The site on this target, a four helix bundle protein from Ignavibacteria, poses a problem of mixed chemistry: its nonpolar side chains lie among lysines, arginines and carboxylates. A binder must cover the hydrophobic surface while leaving those charges paired or solvated.

Target sequence: MDKQQLLNRTKIFALEIINFVSLLPNNNVGNIISRQILKSGTSIGANYRAACRAKSKDDFRYKIKIVEEEADETLYWLQLIFESKILTDVLVEKLIKEADELTAIFTSISKTSRNS

Starting 64-residue minibinder: METALERLRRIASDDPDGIFRAYSAVVADPELAAEVEAKYREHRGNKDYSDTSQLLAGIGVLLA

Computed backbone of the complex, before any changes:
Amino acid sequence: MDKQQLLNRTKIFALEIINFVSLLPNNNVGNIISRQILKSGTSIGANYRAACRAKSKDDFRYKIKIVEEEADETLYWLQLIFESKILTDVLVEKLIKEADELTAIFTSISKTSRNS
Amino acid sequence: METALERLRRIASDDPDGIFRAYSAVVADPELAAEVEAKYREHRGNKDYSDTSQLLAGIGVLLA
């Protein structure tokens, strides 16, 4: 795993989230969750890209913290979708696993950048 | 003598790419990889993460 591979992985996840929200019901709950997860799920890659262009170590640490938070928020929305039975398709389980892995990875990056 | 943990902290510190240098060192050293995987399991239980994600997550746990 290198930086470019992780950038690509977060982009793929963002694209999967974009496709995923079309499966949510067209009602008040589905529409609210769609807006939230679209924002948080695509922000993971957008903020990691920005972190890779950071102009200082402090700027990098700050942006990685945002990435970690967006990954964890996305995980939360996916878990709510699954546990509320709004959607229990295997795709939701796959997205939960990926969001959980991304959260763990960015937590590690945050800790590693703090130990300088 | 530098411990595996001390070596990993030195390799991983100082910049945005430290995690990837640590990952490379771990995949090159089976004993270090086993230690990282054991630490990951201790904190995450029996998660079915990909091997790459287990090592990256485990590095963070070990360095915490």

All structures and binding changes here are computed from predicted interfaces, not measured. Each mutant is built on and compared with the best design so far, called the reference. Edits are always in the binder, and target residues are marked as such.

## Mutant 1: I19F/K47E

I19 in helix 2 rests against target S108 and I109, and loop residue K47 forms a salt bridge with target D100. The mutant scores below the starting design and is dropped. In a shifted pose, F19 adds target I105, but E47 has no stable partner and binder Y49 loses target D100. Charge repulsion may contribute, although neither edit is isolated.

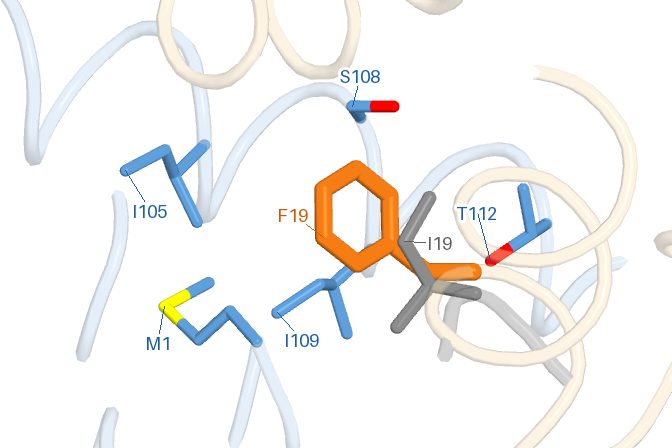
I19F, with the old side chain gray, the new one orange, and target M1, I105, S108, I109 and T112 blue. The close-ups each come from a single predicted structure, whose polar contacts are dashed; the text counts only contacts that most of the models share.

## Mutant 2: S13T/T52E

Loop residue S13 grazes target T112 and N115, while T52 in helix 4 contacts target M1. Predicted affinity is higher, and both edits are carried forward. T13 only brushes target S116, whereas E52 keeps its packing and adds a hydrogen bond to the target M1 backbone, one possible source of the pair's gain.

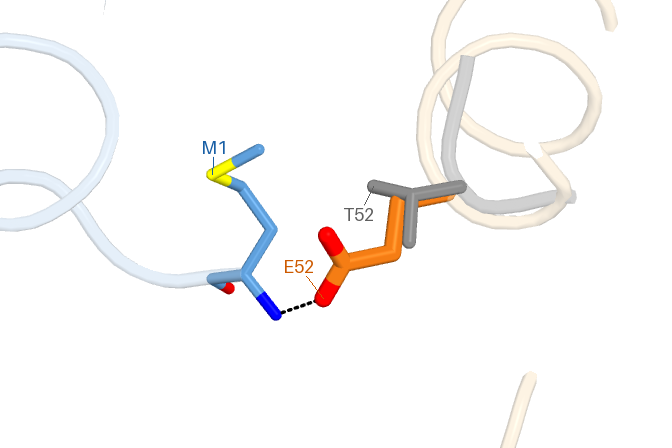
T52E beside target M1.

## Mutant 3: S24D

S24 in helix 2 makes no persistent target contact. The edit is predicted to be beneficial and joins the reference. D24 also lacks a partner, but the pose shifts: binder R9 engages target K111, T112 and S113, while binder K47 and Y49 lose their polar bonds to target D100. The effect is presumably indirect.

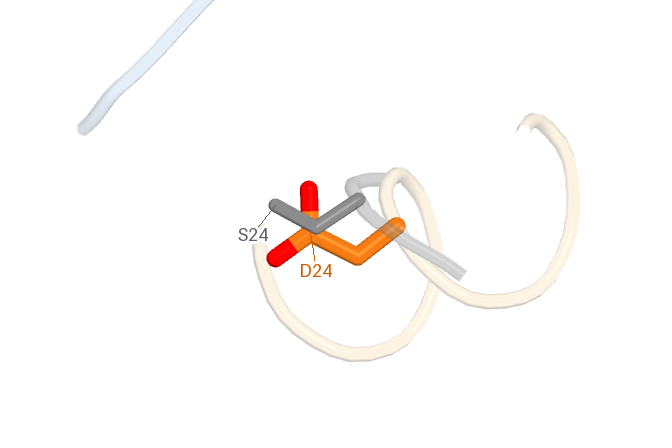
S24D, with no target residue near enough to draw.

## Mutant 4: L5Y/D14S

L5 in helix 1 lightly contacts target K111. Loop residue D14 lies against target K57, pairs with target R61 and hydrogen-bonds to target S113. This mutant scores far below the reference. It cannot be placed reliably, so loss of the salt bridge is only a candidate explanation.

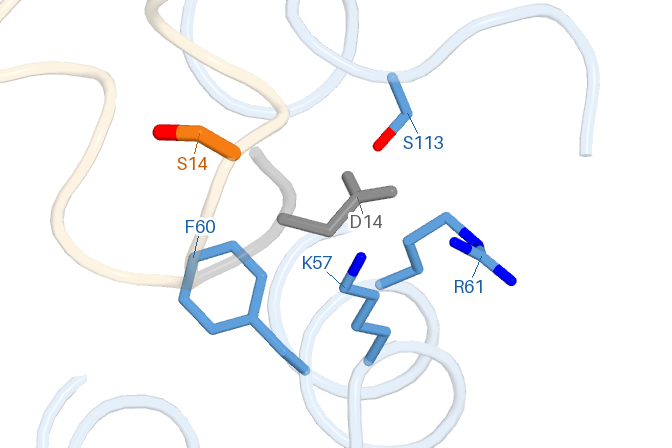
D14S overlaid on the reference pose, with target K57, F60, R61 and S113.

## Mutant 5: R9M/P16L/L55K

R9 in helix 1 hydrogen-bonds to the backbone of target K111 and S113, loop residue P16 covers target C52 and F60, and L55 in helix 4 meets target S108. The combination is computed to be highly unfavorable. No dependable pose emerges, and lost hydrogen bonds, altered loop geometry or the new lysine could each be responsible.

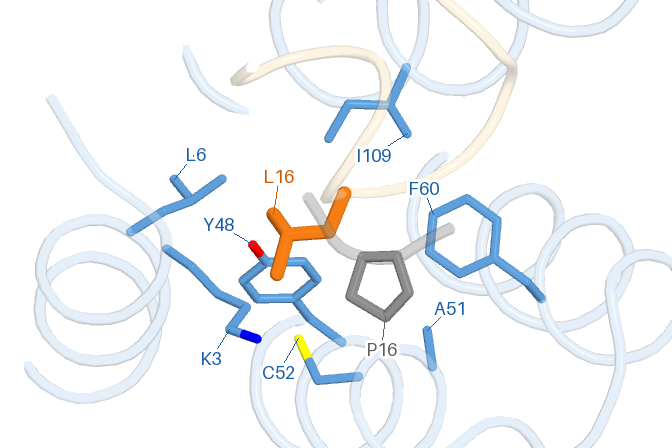
P16L overlaid on the reference pose, near target residues including C52 and F60.

## Mutant 6: I19F

I19, which contacts target S108 and I109, is now edited alone. Predicted affinity is much lower. F19 retains both partners, but binder R9 and Y23 lose hydrogen bonds to the backbones of target S113 and M1, respectively. In this background, the larger ring may disturb bonds elsewhere.

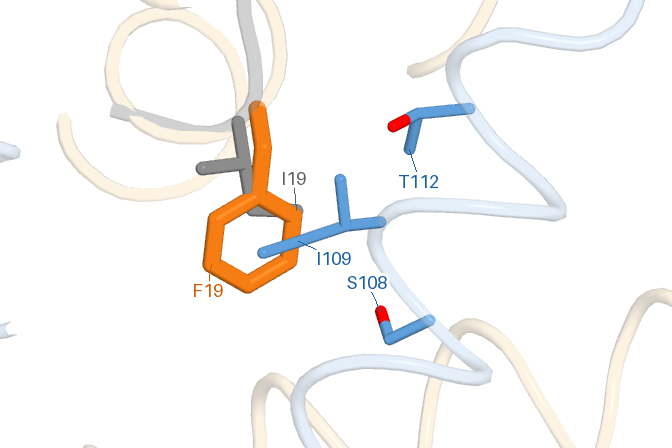
I19F with target S108, I109 and T112.

## Mutant 7: F20A

F20 in helix 2 spans target M1, D2, K3 and L6. Truncation is predicted to be strongly deleterious. The binder's placement becomes uncertain, probably because a methyl group cannot fill the surface that the ring covers.

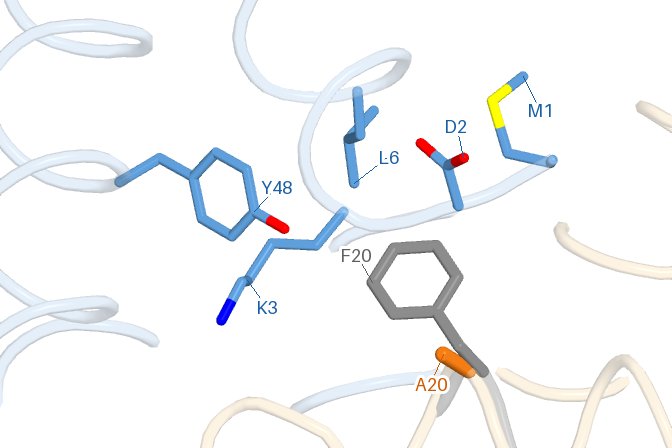
F20A overlaid on the reference pose, with target M1, D2, K3, L6 and Y48.

## Mutant 8: D15T/Y23F

Loop residue D15 skims target F60, and Y23 in helix 2 leans on target M1 and hydrogen-bonds to its backbone. The mutant is expected to be a much weaker binder. It adopts a different pose, with T15 grazing target S116 and F23 keeping only the packing. The missing hydroxyl may matter, as may the loop's lost charge.

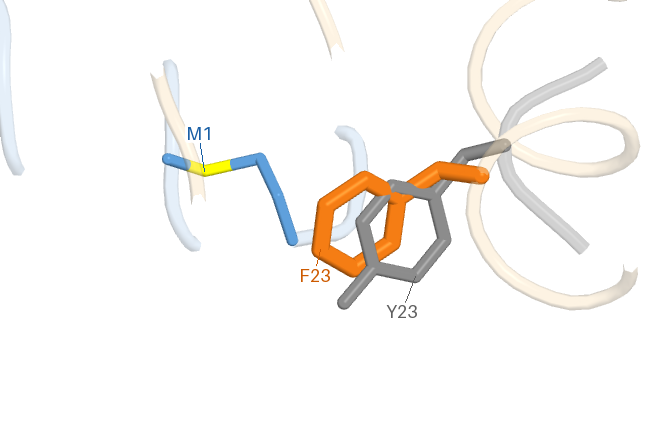
Y23F next to target M1.

## Mutant 9: I19F/R44Y/S53V

I19 sits against target S108 and I109, while R44 in helix 3 and S53 in helix 4 have no stable partners in the reference. The mutant scores above the reference and replaces it. F19 extends to target T112, Y44 meets target A104, and V53 contacts target E101 and I105. The shifted pose restores polar bonds to target D100 and links the binder D48 backbone to target K97, at the expense of binder R9 contacts. Since I19F alone is unfavorable, the added packing at 44 and 53 may offset or accommodate it.

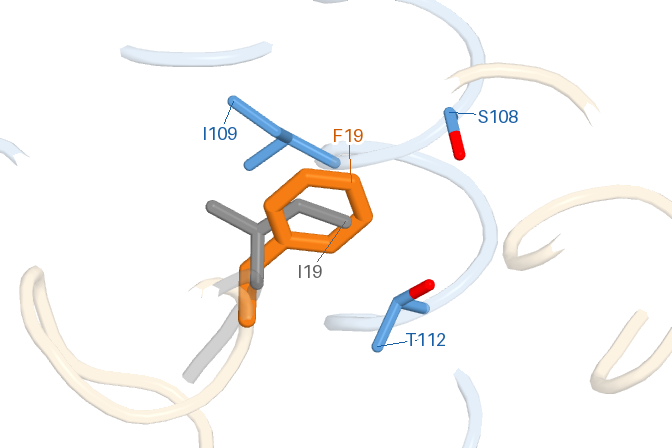
I19F alongside target S108, I109 and T112.

## Mutant 10: I59V

I59 in helix 4 has marginal contact with target S108 and T112. The edit is predicted to be neutral and is not retained. V59 still brushes target S108, suggesting that the deleted carbon contributes little.

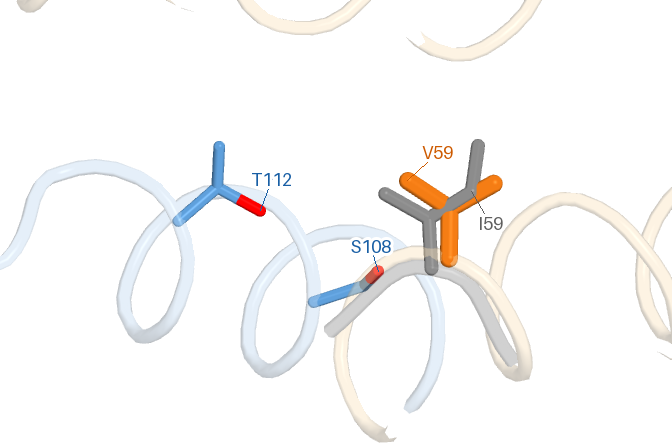
I59V with target S108 and T112.

## Mutant 11: L56W

L56 in helix 4 contacts target M1 and I105, and its backbone hydrogen-bonds to target S108. Tryptophan scores far below leucine. The local contacts persist, but binder Y23, Y44 and D48 lose theirs, so the bulky indole may hold neighboring surfaces apart.

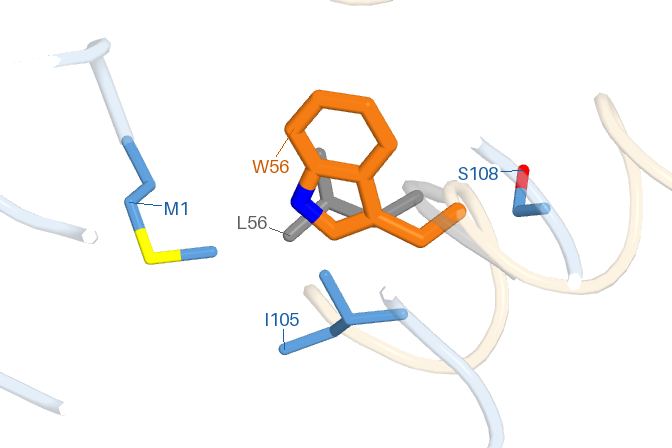
L56W with target M1, I105 and S108.

## Mutant 12: A12N/F19S/Y49W

Loop residue A12 grazes target T112, and F19 covers target S108, I109 and T112. Y49, also in a loop, lies along target D100, E101 and A104, hydrogen-bonding to the first. Predicted affinity is lower. N12 settles against target T112 and W49 preserves the tyrosine's contacts, but S19 hardly reaches the target. Reduced nonpolar coverage is a plausible cause.

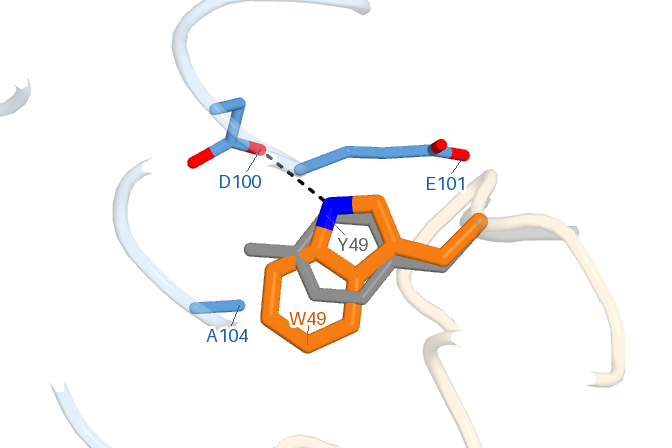
Y49W with target D100, E101 and A104.

## Mutant 13: S50T

Loop residue S50 hydrogen-bonds through its backbone to target E101. The mutant scores about level with the reference, which stays unchanged. T50 keeps the bond, as expected for a main-chain interaction, and new backbone bonds elsewhere bring no evident gain.

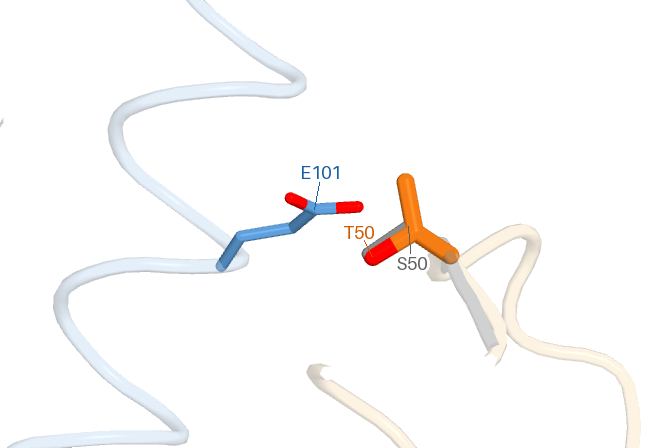
S50T beside target E101.

## Mutant 14: D15W/Y49Q

D15 just reaches target F60, while Y49 engages target D100, E101 and A104. Together the edits are computed to be strongly unfavorable. W15 now presses on target F60, but neighboring binder D14 loses contacts, including its salt bridge. Q49 keeps the hydrogen bond yet packs only against target E101. Either loss could underlie the result.

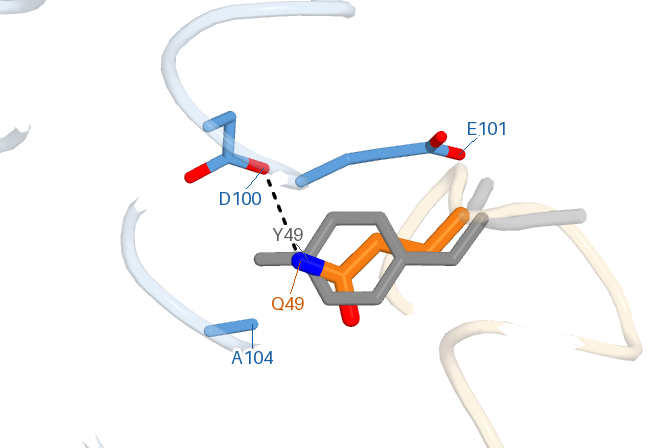
Y49Q with target D100, E101 and A104.

## Mutant 15: P16V/D17R/A57E

P16 rests on target C52 and F60, D17 in helix 2 forms a salt bridge with target K3, and A57 in helix 4 skims target A104 and S108. A much weaker binder is expected. Its pose is unresolved, leaving charge reversal, loop flexibility and crowding at 57 as possible causes.

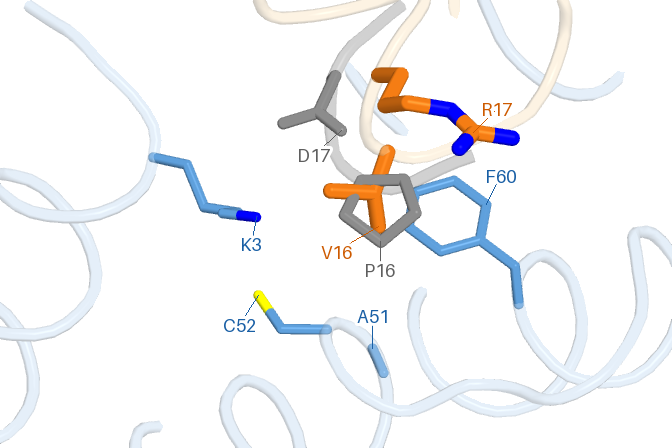
P16V/D17R overlaid on the reference pose, with target K3, A51, C52 and F60.

## Mutant 16: D15T/F20W/Y44N

D15 brushes target F60, F20 covers target M1, D2, K3 and L6, and Y44 contacts target A104. The mutant scores far below the reference. T15 gains packing and W20 adds a hydrogen bond to target Y48, but N44 disengages and binder D48 loses target K97. These losses may outweigh the gains, though the contacts do not clearly explain so large a drop.

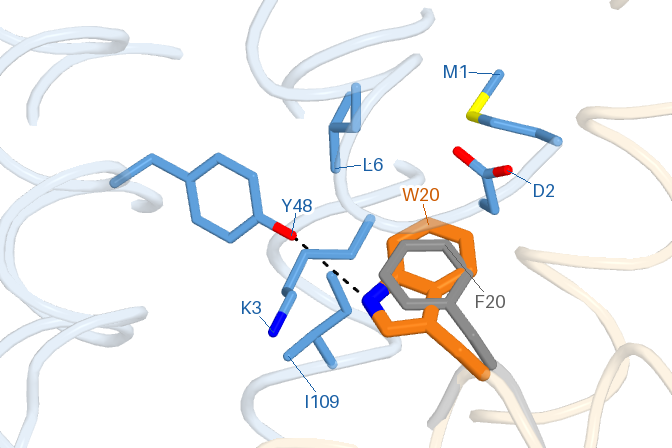
F20W with target M1, D2, K3, L6, Y48 and I109.

## Mutant 17: D17E/A57N

D17 pairs with target K3, and A57 lightly touches target A104 and S108. The edits are predicted to be highly deleterious. No reliable pose is found despite the conserved charge, suggesting that extra side-chain length fits poorly at one or both positions.

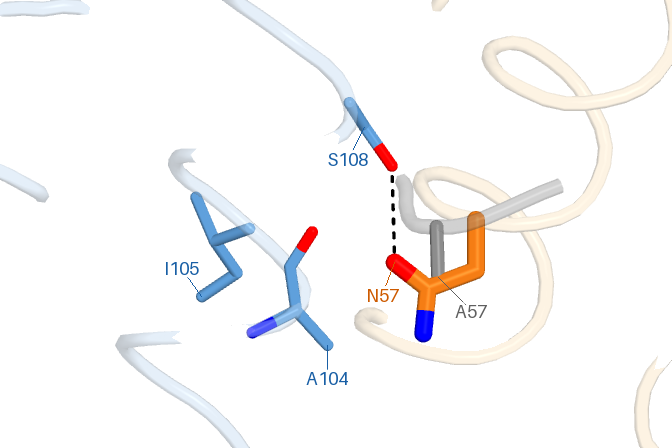
A57N overlaid on the reference pose, with target A104, I105 and S108.

## Final design and site preferences

The best design is mutant 9, which carries S13T/I19F/S24D/R44Y/T52E/S53V. Its predicted affinity is much higher than that of the starting design, and its interface is confidently modelled.

Final sequence: METALERLRRIATDDPDGFFRAYDAVVADPELAAEVEAKYREHYGNKDYSDEVQLLAGIGVLLA

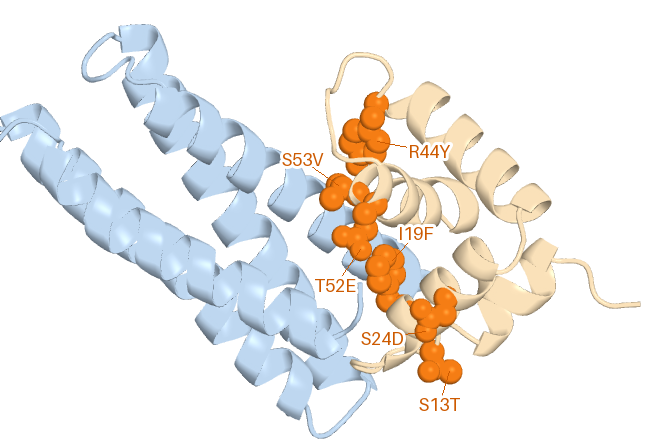
The final complex, with the target pale blue, the binder pale orange and side chains that differ from the start as orange spheres.

The predictions favor a nonpolar center of closely fitted side chains: phenylalanine at binder position 20 over target M1, D2, K3 and L6, and leucine at 56 against target M1 and I105. Binder F19, Y44 and V53 extend this surface along the target's last helix, but are supported only as a set.

Around this center, the favored design pairs binder D14, D17 and K47 with target R61, K3 and D100, respectively. Binder P16 covers target C52 and F60, binder Y23 and E52 hold target M1, and binder Y49 offers both a ring and a hydrogen bond at target D100. None of these positions is edited alone, so their individual weights are uncertain. Aspartate at 24 is favored even without a steady contact.

Conservative edits at 50 and 59 appear tolerated. The predictions disfavor alanine at 20, tryptophan at 56 and I19F on its own, as well as combinations that remove the salt-bridging charges, replace P16 or enlarge A57.